# A nanobody against a bacterial ferredoxin-type protein

A glutamine on one helix lies at the heart of this site, ringed by other polar side chains and a few leucines and alanines. It belongs to the target, a bacterial 4Fe-4S ferredoxin-type domain-containing protein.

Target sequence: MGYHEWKSCIDACLQCAAVCNHCAASCTQEDDVNMMANCIALDMQCAAVCYTAAQLMSMGSDKAKAMCVICAELCEACGNECGKHDMKHCQECSQLCLACAQECRKMAA

Starting nanobody: DVQLQESGGGLVQAGGSLRLSCAASGSLLRYGVKGWWRQAPGKEREFVARITYNGDIKLADSVKGRFTISIDSAENTLALQMNRLKPEDTAVYYCFAARSRLYWGQGTQVTVSS

The predicted pose of the binder on its target:
């Protein structure tokens, strides 16, 4: 129970965590890093909760659904913030974060 | 297999219009985020437009005011209407869908002659 049933959400979280870390690192290389500060902060938070959510779901934890509620909120915030920017890494992150938020809401329901 | 299939590309003169379509199998267009990216020769793939499951639309600044993205739920297709085309719009256009991962079509060539 848990791992196989939640596989779609687990995969979304792991991919979202990876792209958020890539986006945060890429944002630090932009000429105007101060403009990217909110994106970086949300990327780091989103990655952390996505790894945790994936872990709890994989273990069948009875806390997985509660973690997915938090994960969905942070992924949506991150997706909306990164989506303001046309850079490739920002749009890749935004699109996967928004999709991950939807997967997490389905899991938590 | 999950499939995204682009159509509608071709050769057009500057100032002209094209409408791209993307047919999806299954429920890919009902959930997640879907849209269009493009890749010009020798360049990295770049974002063009996307629409979320809530209907929120974002267009890249370079195409704002010229391109429109829409979903036809009856035909399960994603469309990109491209007006006032410029030579700089010449690229392979890829349909994508993001859900648990990214799904990509094979691409359709758009060529805008001056």
């Amino acid at each position: 129970m848990g791992y196989h049933e939640w596989k779609s959400c687990i995969d979304a979280c792991l991919q979202c965590a990876a792209v958020c870390n890539h986006c945060a690192a890429s944002c630090t290389q932009e000429d105007d890093v101060n403009m990217m500060a909110n994106c970086i902060a949300l990327d780091m938070q989103c990655a952390a909760v996505c790894y945790t959510a994936a872990q709890l779901m994989s273990m069948g934890s009875d806390k997985a659904k509660a973690m997915c509620v938090i994960c969905a909120e942070l992924c949506e915030a991150c997706g909306n913030e990164c989506g303001k920017h046309d850079m490739k890494h920002c749009q890749e992150c935004s699109q996967l974060c928004l999709a991950c938020a939807q997967e997490c809401r389905k899991m938590a329901a | 297999d999950v499939q995204l299939q682009e159509s509608g590309g071709g050769l057009v003169q500057a100032g002209g219009s094209l409408r791209l379509s993307c047919a999806a199998s299954g429920s890919l267009l009902r959930y997640g985020v879907k849209g269009w990216w493009r890749q010009a020769p020798g360049k990295e793939r770049e974002f063009v437009a996307r629409i979320t499951y809530n209907g929120d639309i974002k267009l890249a600044d370079s195409v704002k005011g010229r391109f429109t993205i829409s979903i036809d739920s009856a035909e399960n297709t994603l469309a990109l209407q491209m007006n006032r085309l410029k030579p700089e719009d010449t690229a392979v256009y890829y349909c994508f869908a993001a859900r648990s991962r990214l799904y990509w079509g094979q691409g359709t060539q758009v060529t805008v002659s001056s």

Residues are numbered sequentially along each chain, not by an antibody scheme. All structures and binding outcomes here were computed, and none rests on a measurement.

At the start, the binder's Val33, Trp37, Arg50 and Phe96 surrounded that glutamine, the target's Gln95. On one flank, binder Glu44 and Lys58 formed salt bridges with target Lys88 and Asp86. On the other, CDR1 and CDR2 met target Gln102. Each variant was compared with the working design, the best found up to that point.

## 1. R50K, R101V and L102R

With these replacements the nanobody was far less likely to bind, by the model. Its Arg50 had rested on target Gln95 and its Leu102 on Leu96, while its Arg101 only grazed the surface. No reliable pose emerged. A charge beside the target's leucine may have been costly, but the three effects could not be separated.

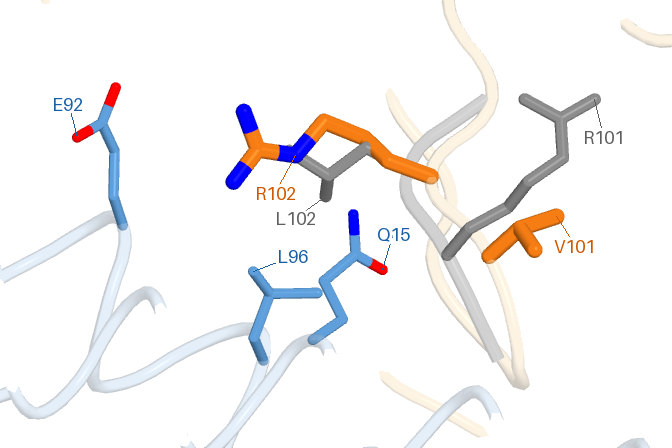
L102R and R101V laid onto the earlier pose near target Gln15, Glu92 and Leu96, with old side chains gray, new ones orange and target residues blue. These views use one predicted model apiece and draw its polar contacts as dashes; a bond that most other predictions lack is treated as absent in the text.

## 2. R99S

Predicted binding was essentially unchanged. In CDR3, Arg99 had formed a salt bridge with target Glu103 but also sat near the positive Lys106. Serine merely brushed the target, so an attraction and a repulsion may have been removed together. The arginine stayed.

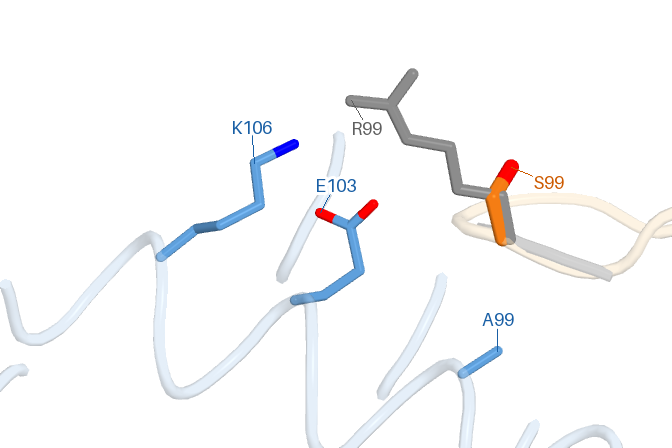
R99S near target Ala99, Glu103 and Lys106.

## 3. G32R and R99I

This pair was predicted to diminish binding sharply. The binder's Gly32 had hydrogen-bonded to target Gln102 through its backbone, and the variant could not be placed with confidence. Since serine had been tolerated at binder position 99, the lost salt bridge was an unlikely sole cause. Either new side chain may have fitted poorly.

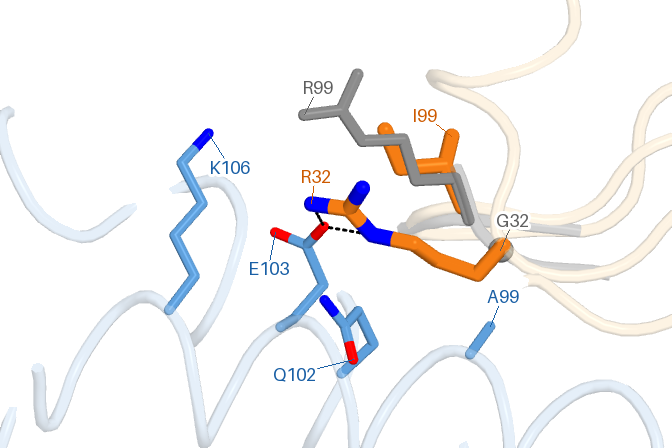
G32R and R99I near target Ala99, Gln102, Glu103 and Lys106.

## 4. Y31R and R101G

Predicted binding was stronger, and this variant became the working design. In CDR1, Arg31 lay against target Gln102 as tyrosine had, though it brought positive charge near Lys106. In CDR3, Gly101 skimmed target Gln15 and Leu96 just as arginine had. These contacts did not explain the gain.

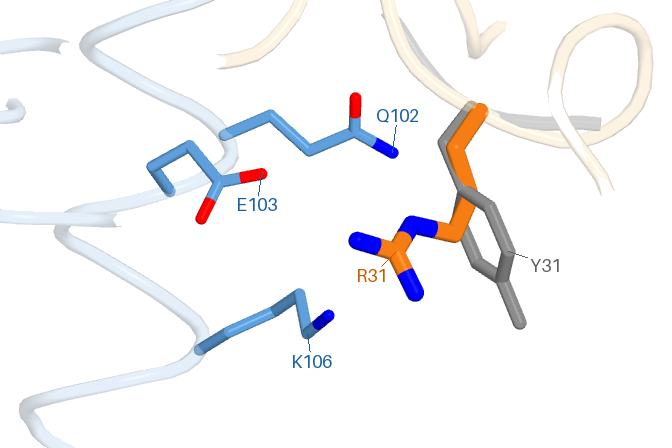
Y31R near target Gln102, Glu103 and Lys106.

## 5. G32W and Y53F

The model made this variant less likely to bind. The binder's Trp32 found no stable contact, and the backbone hydrogen bond to target Gln102 now came from binder Arg31. In CDR2, Phe53 still leaned on Gln102 but lacked the hydroxyl, and tyrosine's hydrogen bond to target Arg105 was gone. Either replacement could have been responsible.

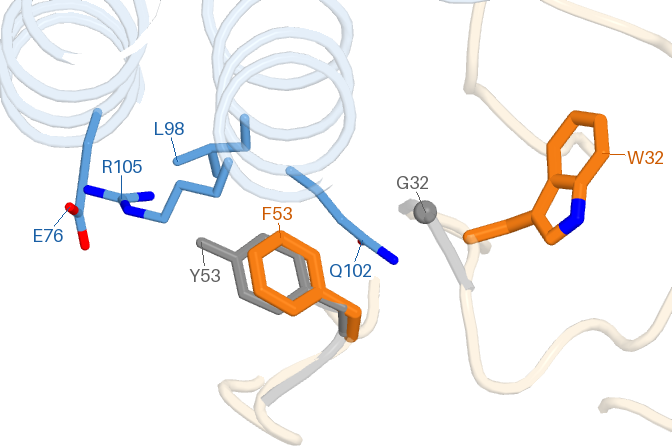
Y53F and G32W near target Glu76, Leu98, Gln102 and Arg105.

## 6. R31Q, Y53E and A98H

Predicted binding was much weaker, and no dependable pose was found. The binder's Arg31 and Tyr53 had both covered target Gln102, while its Ala98 lightly touched Gln95, Leu96 and Ala99. Histidine may have been too large there, or glutamate a poor substitute for an aromatic ring.

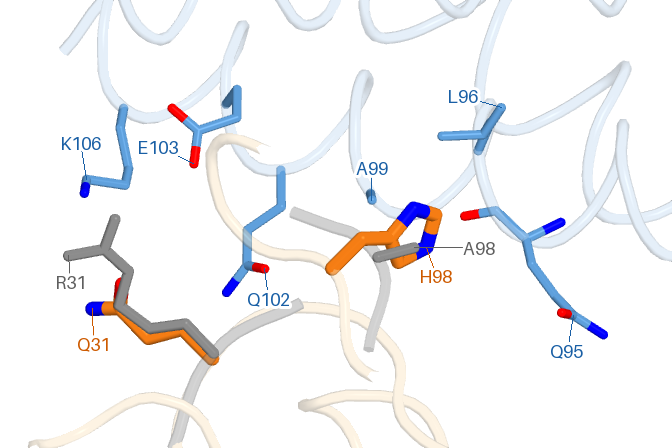
A98H and R31Q laid onto the earlier pose near target Gln95, Leu96, Ala99, Gln102 and Lys106.

## 7. L102F

This single replacement was predicted to boost binding greatly, and it entered the working design. In CDR3, leucine had packed only against target Leu96, whereas phenylalanine also reached Glu92 and Gln95. The flat ring probably covered more of the helix, including the carbon stems of those polar side chains. Elsewhere, binder Lys58 gained a hydrogen bond to the backbone of target Gly83 and contact with Gln91.

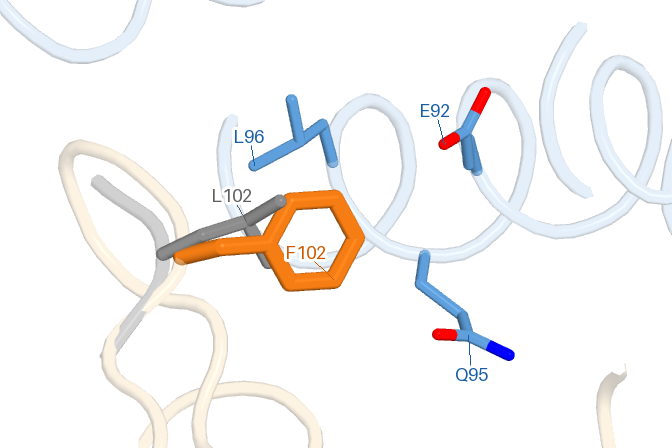
L102F against target Glu92, Gln95 and Leu96.

## 8. G101R

Restoring arginine left predicted binding about the same. Both residues made only glancing contact with target Gln15 and Leu96, suggesting that this CDR3 side chain contributed little. The working design kept glycine.

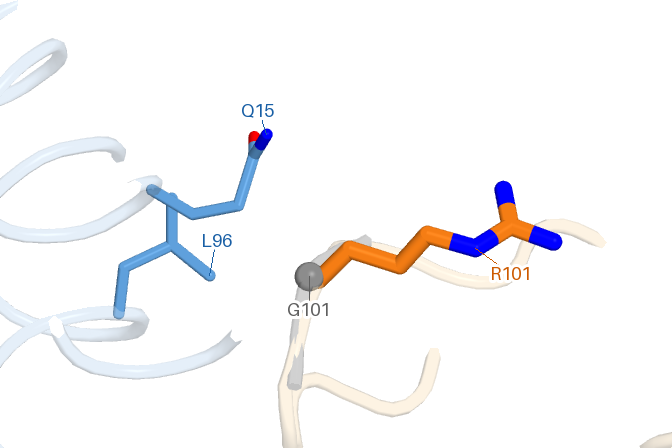
G101R near target Gln15 and Leu96.

## 9. Y53T and F96W

Together these were predicted to diminish binding severely. The binder's Thr53 hydrogen-bonded to target Gln102 where tyrosine had packed, and its Trp96 lay on Gln95 as phenylalanine had. Binder Lys58 lost contact with target Gln91. The new hydrogen bond may not have repaid the lost ring, or tryptophan may have crowded the centre.

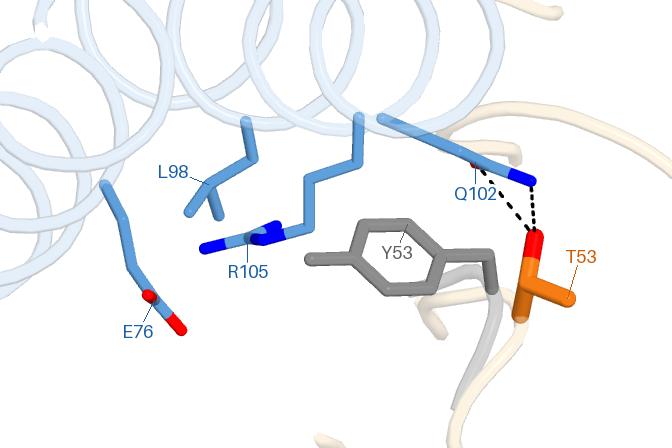
Y53T near target Glu76, Leu98, Gln102 and Arg105.

## 10. V33F and Y53N

By the model, this nanobody was much less likely to bind. Its Val33 had nestled against target Gln95, Leu98 and Ala99, and its Tyr53 against Gln102. The variant had no trustworthy pose. Phenylalanine might have overfilled the space that suited valine, while asparagine removed an aromatic surface.

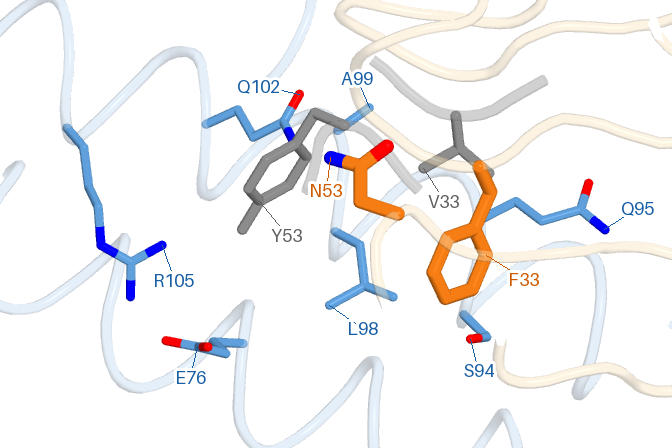
V33F and Y53N near target Gln95, Leu98, Ala99, Gln102 and Arg105.

## 11. R30D

Reversing this CDR1 charge made no appreciable difference to predicted binding. Neither arginine nor aspartate held a lasting contact with the target, which probably explains the indifference. The replacement was not kept.

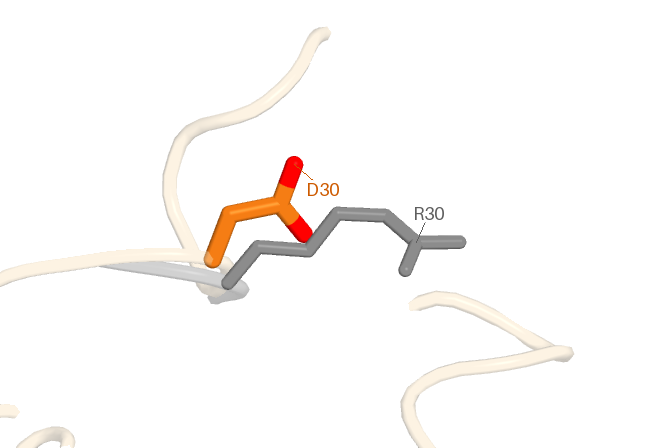
R30D, with no target residue close enough to be drawn.

## 12. R50E and F102V

Predicted binding was far weaker, with no credible pose. Both original binder residues had pressed on target Gln95. Valine was probably too short to span target Glu92 to Leu96 as the ring had, and glutamate reversed a charge near the centre of the interface. Their separate costs remained unknown.

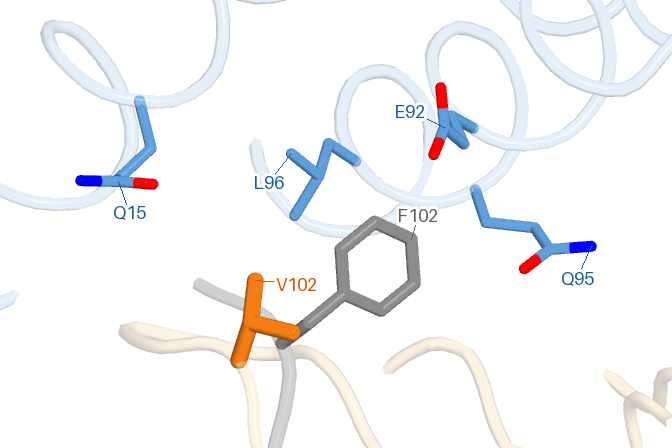
F102V laid onto the earlier pose near target Gln15, Glu92, Gln95 and Leu96.

## 13. R31Y and K58N

These replacements were predicted to diminish binding substantially. The binder's Lys58 had formed a salt bridge with target Asp86, hydrogen-bonded to the Gly83 backbone and packed on Gly83 and Gln91. The shorter, neutral asparagine kept none of this, and binder Asp61 lost its backbone hydrogen bond to Asp86.

Binder Tyr31 only brushed target Gln102. New hydrogen bonds, from binder Arg50 to target Gln91 and Ser94 and from binder Tyr53 to target Glu76, did not compensate. The lysine seemed the likelier loss, though it was not tested alone.

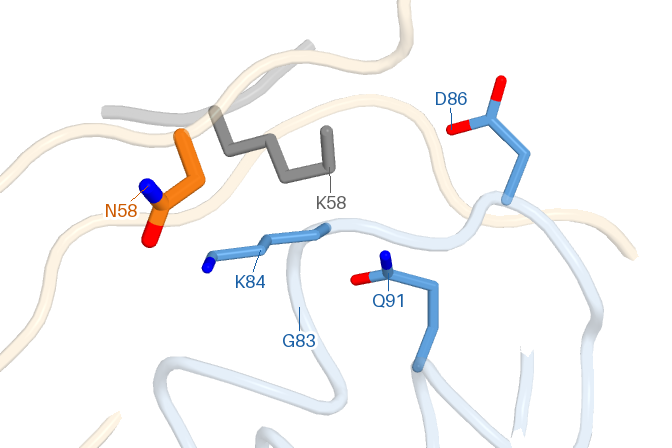
K58N near target Gly83, Lys84, Asp86 and Gln91.

## 14. S100M

Methionine made the nanobody far less likely to bind, by the model. In CDR3, Ser100 had hydrogen-bonded to both the side chain and backbone of target Ser8 while touching Ala12. Methionine packed against Ser8, Asp11 and Ala12 but made neither bond. Broader contact apparently could not replace a small, polar fit.

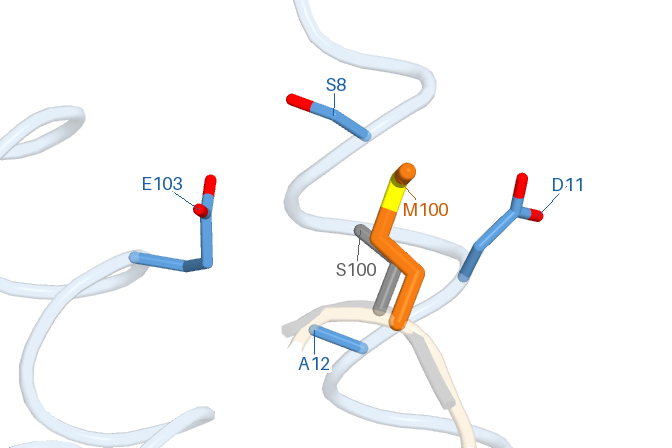
S100M near target Ser8, Asp11, Ala12 and Glu103.

## 15. S100F

Predicted binding was much weaker with phenylalanine too. The ring lay against target Ser8 and Glu103 without serine's hydrogen bonds, and binder Lys58 lost its bond to the target's Gly83 backbone. Bulk at this position may have nudged the whole nanobody out of place.

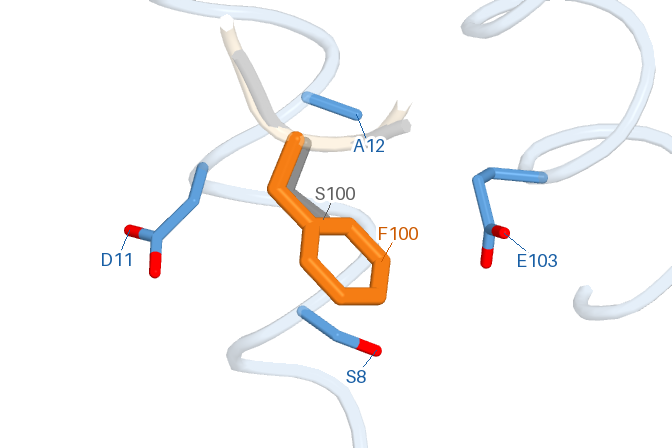
S100F near target Ser8, Asp11, Ala12 and Glu103.

## 16. F102N

This replacement was predicted to diminish binding drastically, and the model settled on no convincing pose. The binder's Phe102 had covered target Glu92, Gln95 and Leu96. Small, polar asparagine presumably could not supply the hydrophobic surface that leucine gave in part and phenylalanine more fully.

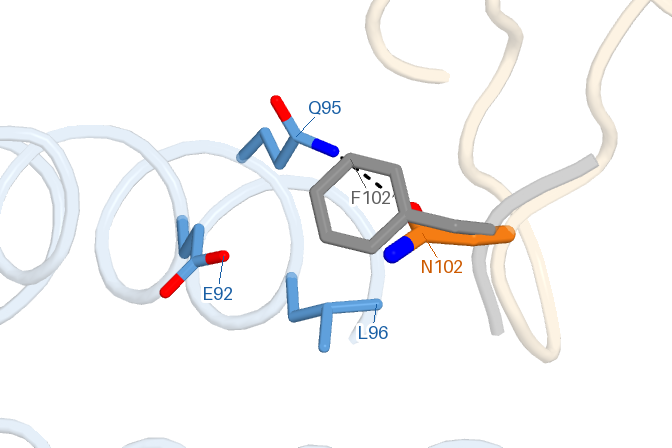
F102N near target Glu92, Gln95 and Leu96.

## 17. R50L, Y53F and K58E

With these CDR2 replacements, binding was far less likely, by the model, and the pose was uncertain. The original residues had contacted target Gln95, Gln102 and Asp86, respectively. Glutamate at binder position 58 would have faced Asp86 with a like charge, a plausible penalty, although the other replacements may have added to it.

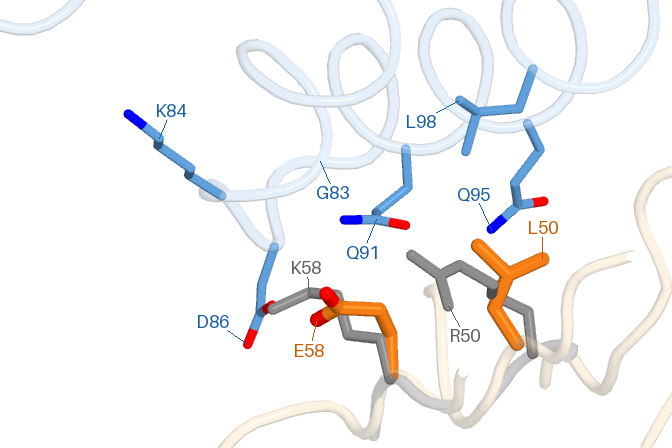
K58E and R50L laid onto the earlier pose near target Gly83, Asp86, Gln91, Gln95 and Leu98.

## 18. G101E and F102W

Predicted binding was again much weaker. Neither new CDR3 residue held on to the target, so the phenylalanine's packing on target Glu92, Gln95 and Leu96 was lost. Binder Trp37 also lost its packing on Gln95, and binder Lys58 left target Gly83. The larger ring or the added negative charge may have displaced the nanobody.

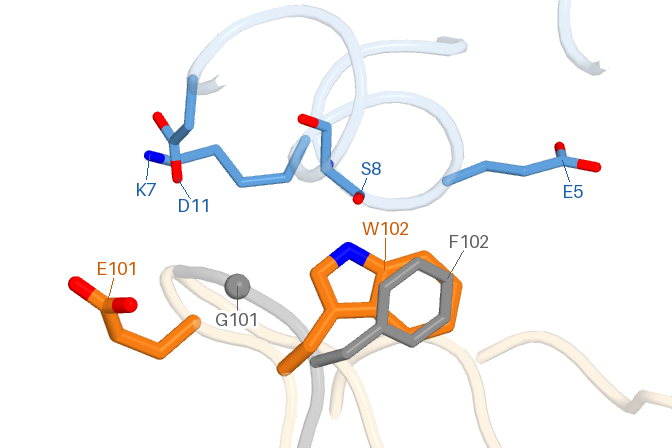
F102W and G101E, with the old binder laid onto the new pose, near target Glu5, Lys7, Ser8 and Asp11.

## 19. R30S, R31Y and G101R

This combination was predicted to boost binding and became the working design. The binder's Ser30 made a backbone hydrogen bond to target Lys106. Its Tyr31 had no stable contact but removed a positive charge from near that lysine, and its Arg101 just grazed target Leu96. Binder Phe47 and Arg99 gained packing on target Gln95 and Glu103, respectively.

Since G101R alone had been neutral, a less positive CDR1 may have helped, though neither CDR1 replacement was isolated.

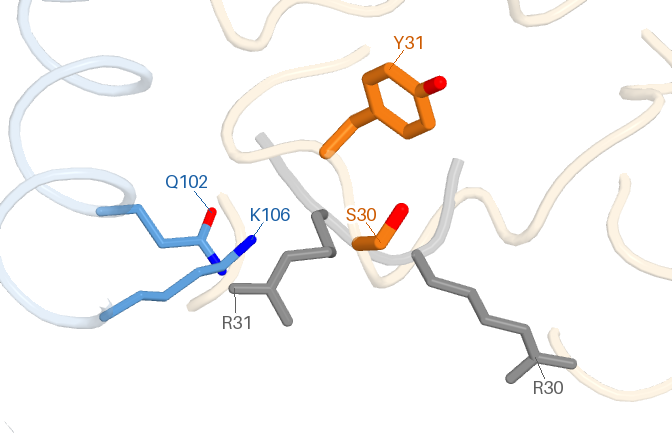
R31Y and R30S near target Gln102 and Lys106.

## What this target wants from a binder

The last working design was the best overall, with a confidently modelled interface and much stronger predicted binding than the start. It differed from the starting nanobody only by R30S and L102F.

Final nanobody: DVQLQESGGGLVQAGGSLRLSCAASGSLLSYGVKGWWRQAPGKEREFVARITYNGDIKLADSVKGRFTISIDSAENTLALQMNRLKPEDTAVYYCFAARSRFYWGQGTQVTVSS

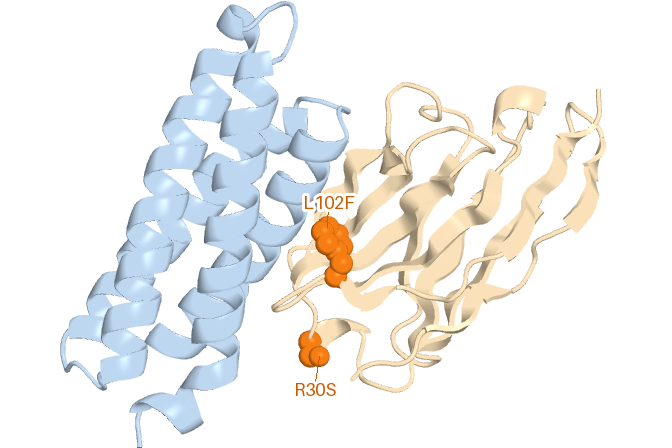
The final complex, with the target pale blue, the binder pale orange and side chains that differ from the start as orange spheres.

The predictions favored surrounding target Gln95 with the binder's Val33, Trp37, Phe47, Arg50, Phe96 and Phe102. The clearest preference was for phenylalanine at binder position 102, spanning target Glu92, Gln95 and Leu96. At the edges, they favored a long, positive Lys58 facing target Asp86 and Gly83, Tyr53 against target Gln102 and Arg105, and a small Ser100 beside target Asp11 and Ala12. Support for Lys58 and Tyr53 came only from combined replacements. Binder positions 30, 99 and 101 tolerated some change, and a neutral CDR1 may suit the neighbourhood of target Lys106.

The predictions disfavored bulky hydrophobic residues at binder position 100 and a small polar one at 102. More tentatively, they argued against enlarging the binder's Gly32, Val33, Phe96, Ala98 or Phe102, or giving up its Arg50, Tyr53 or Lys58.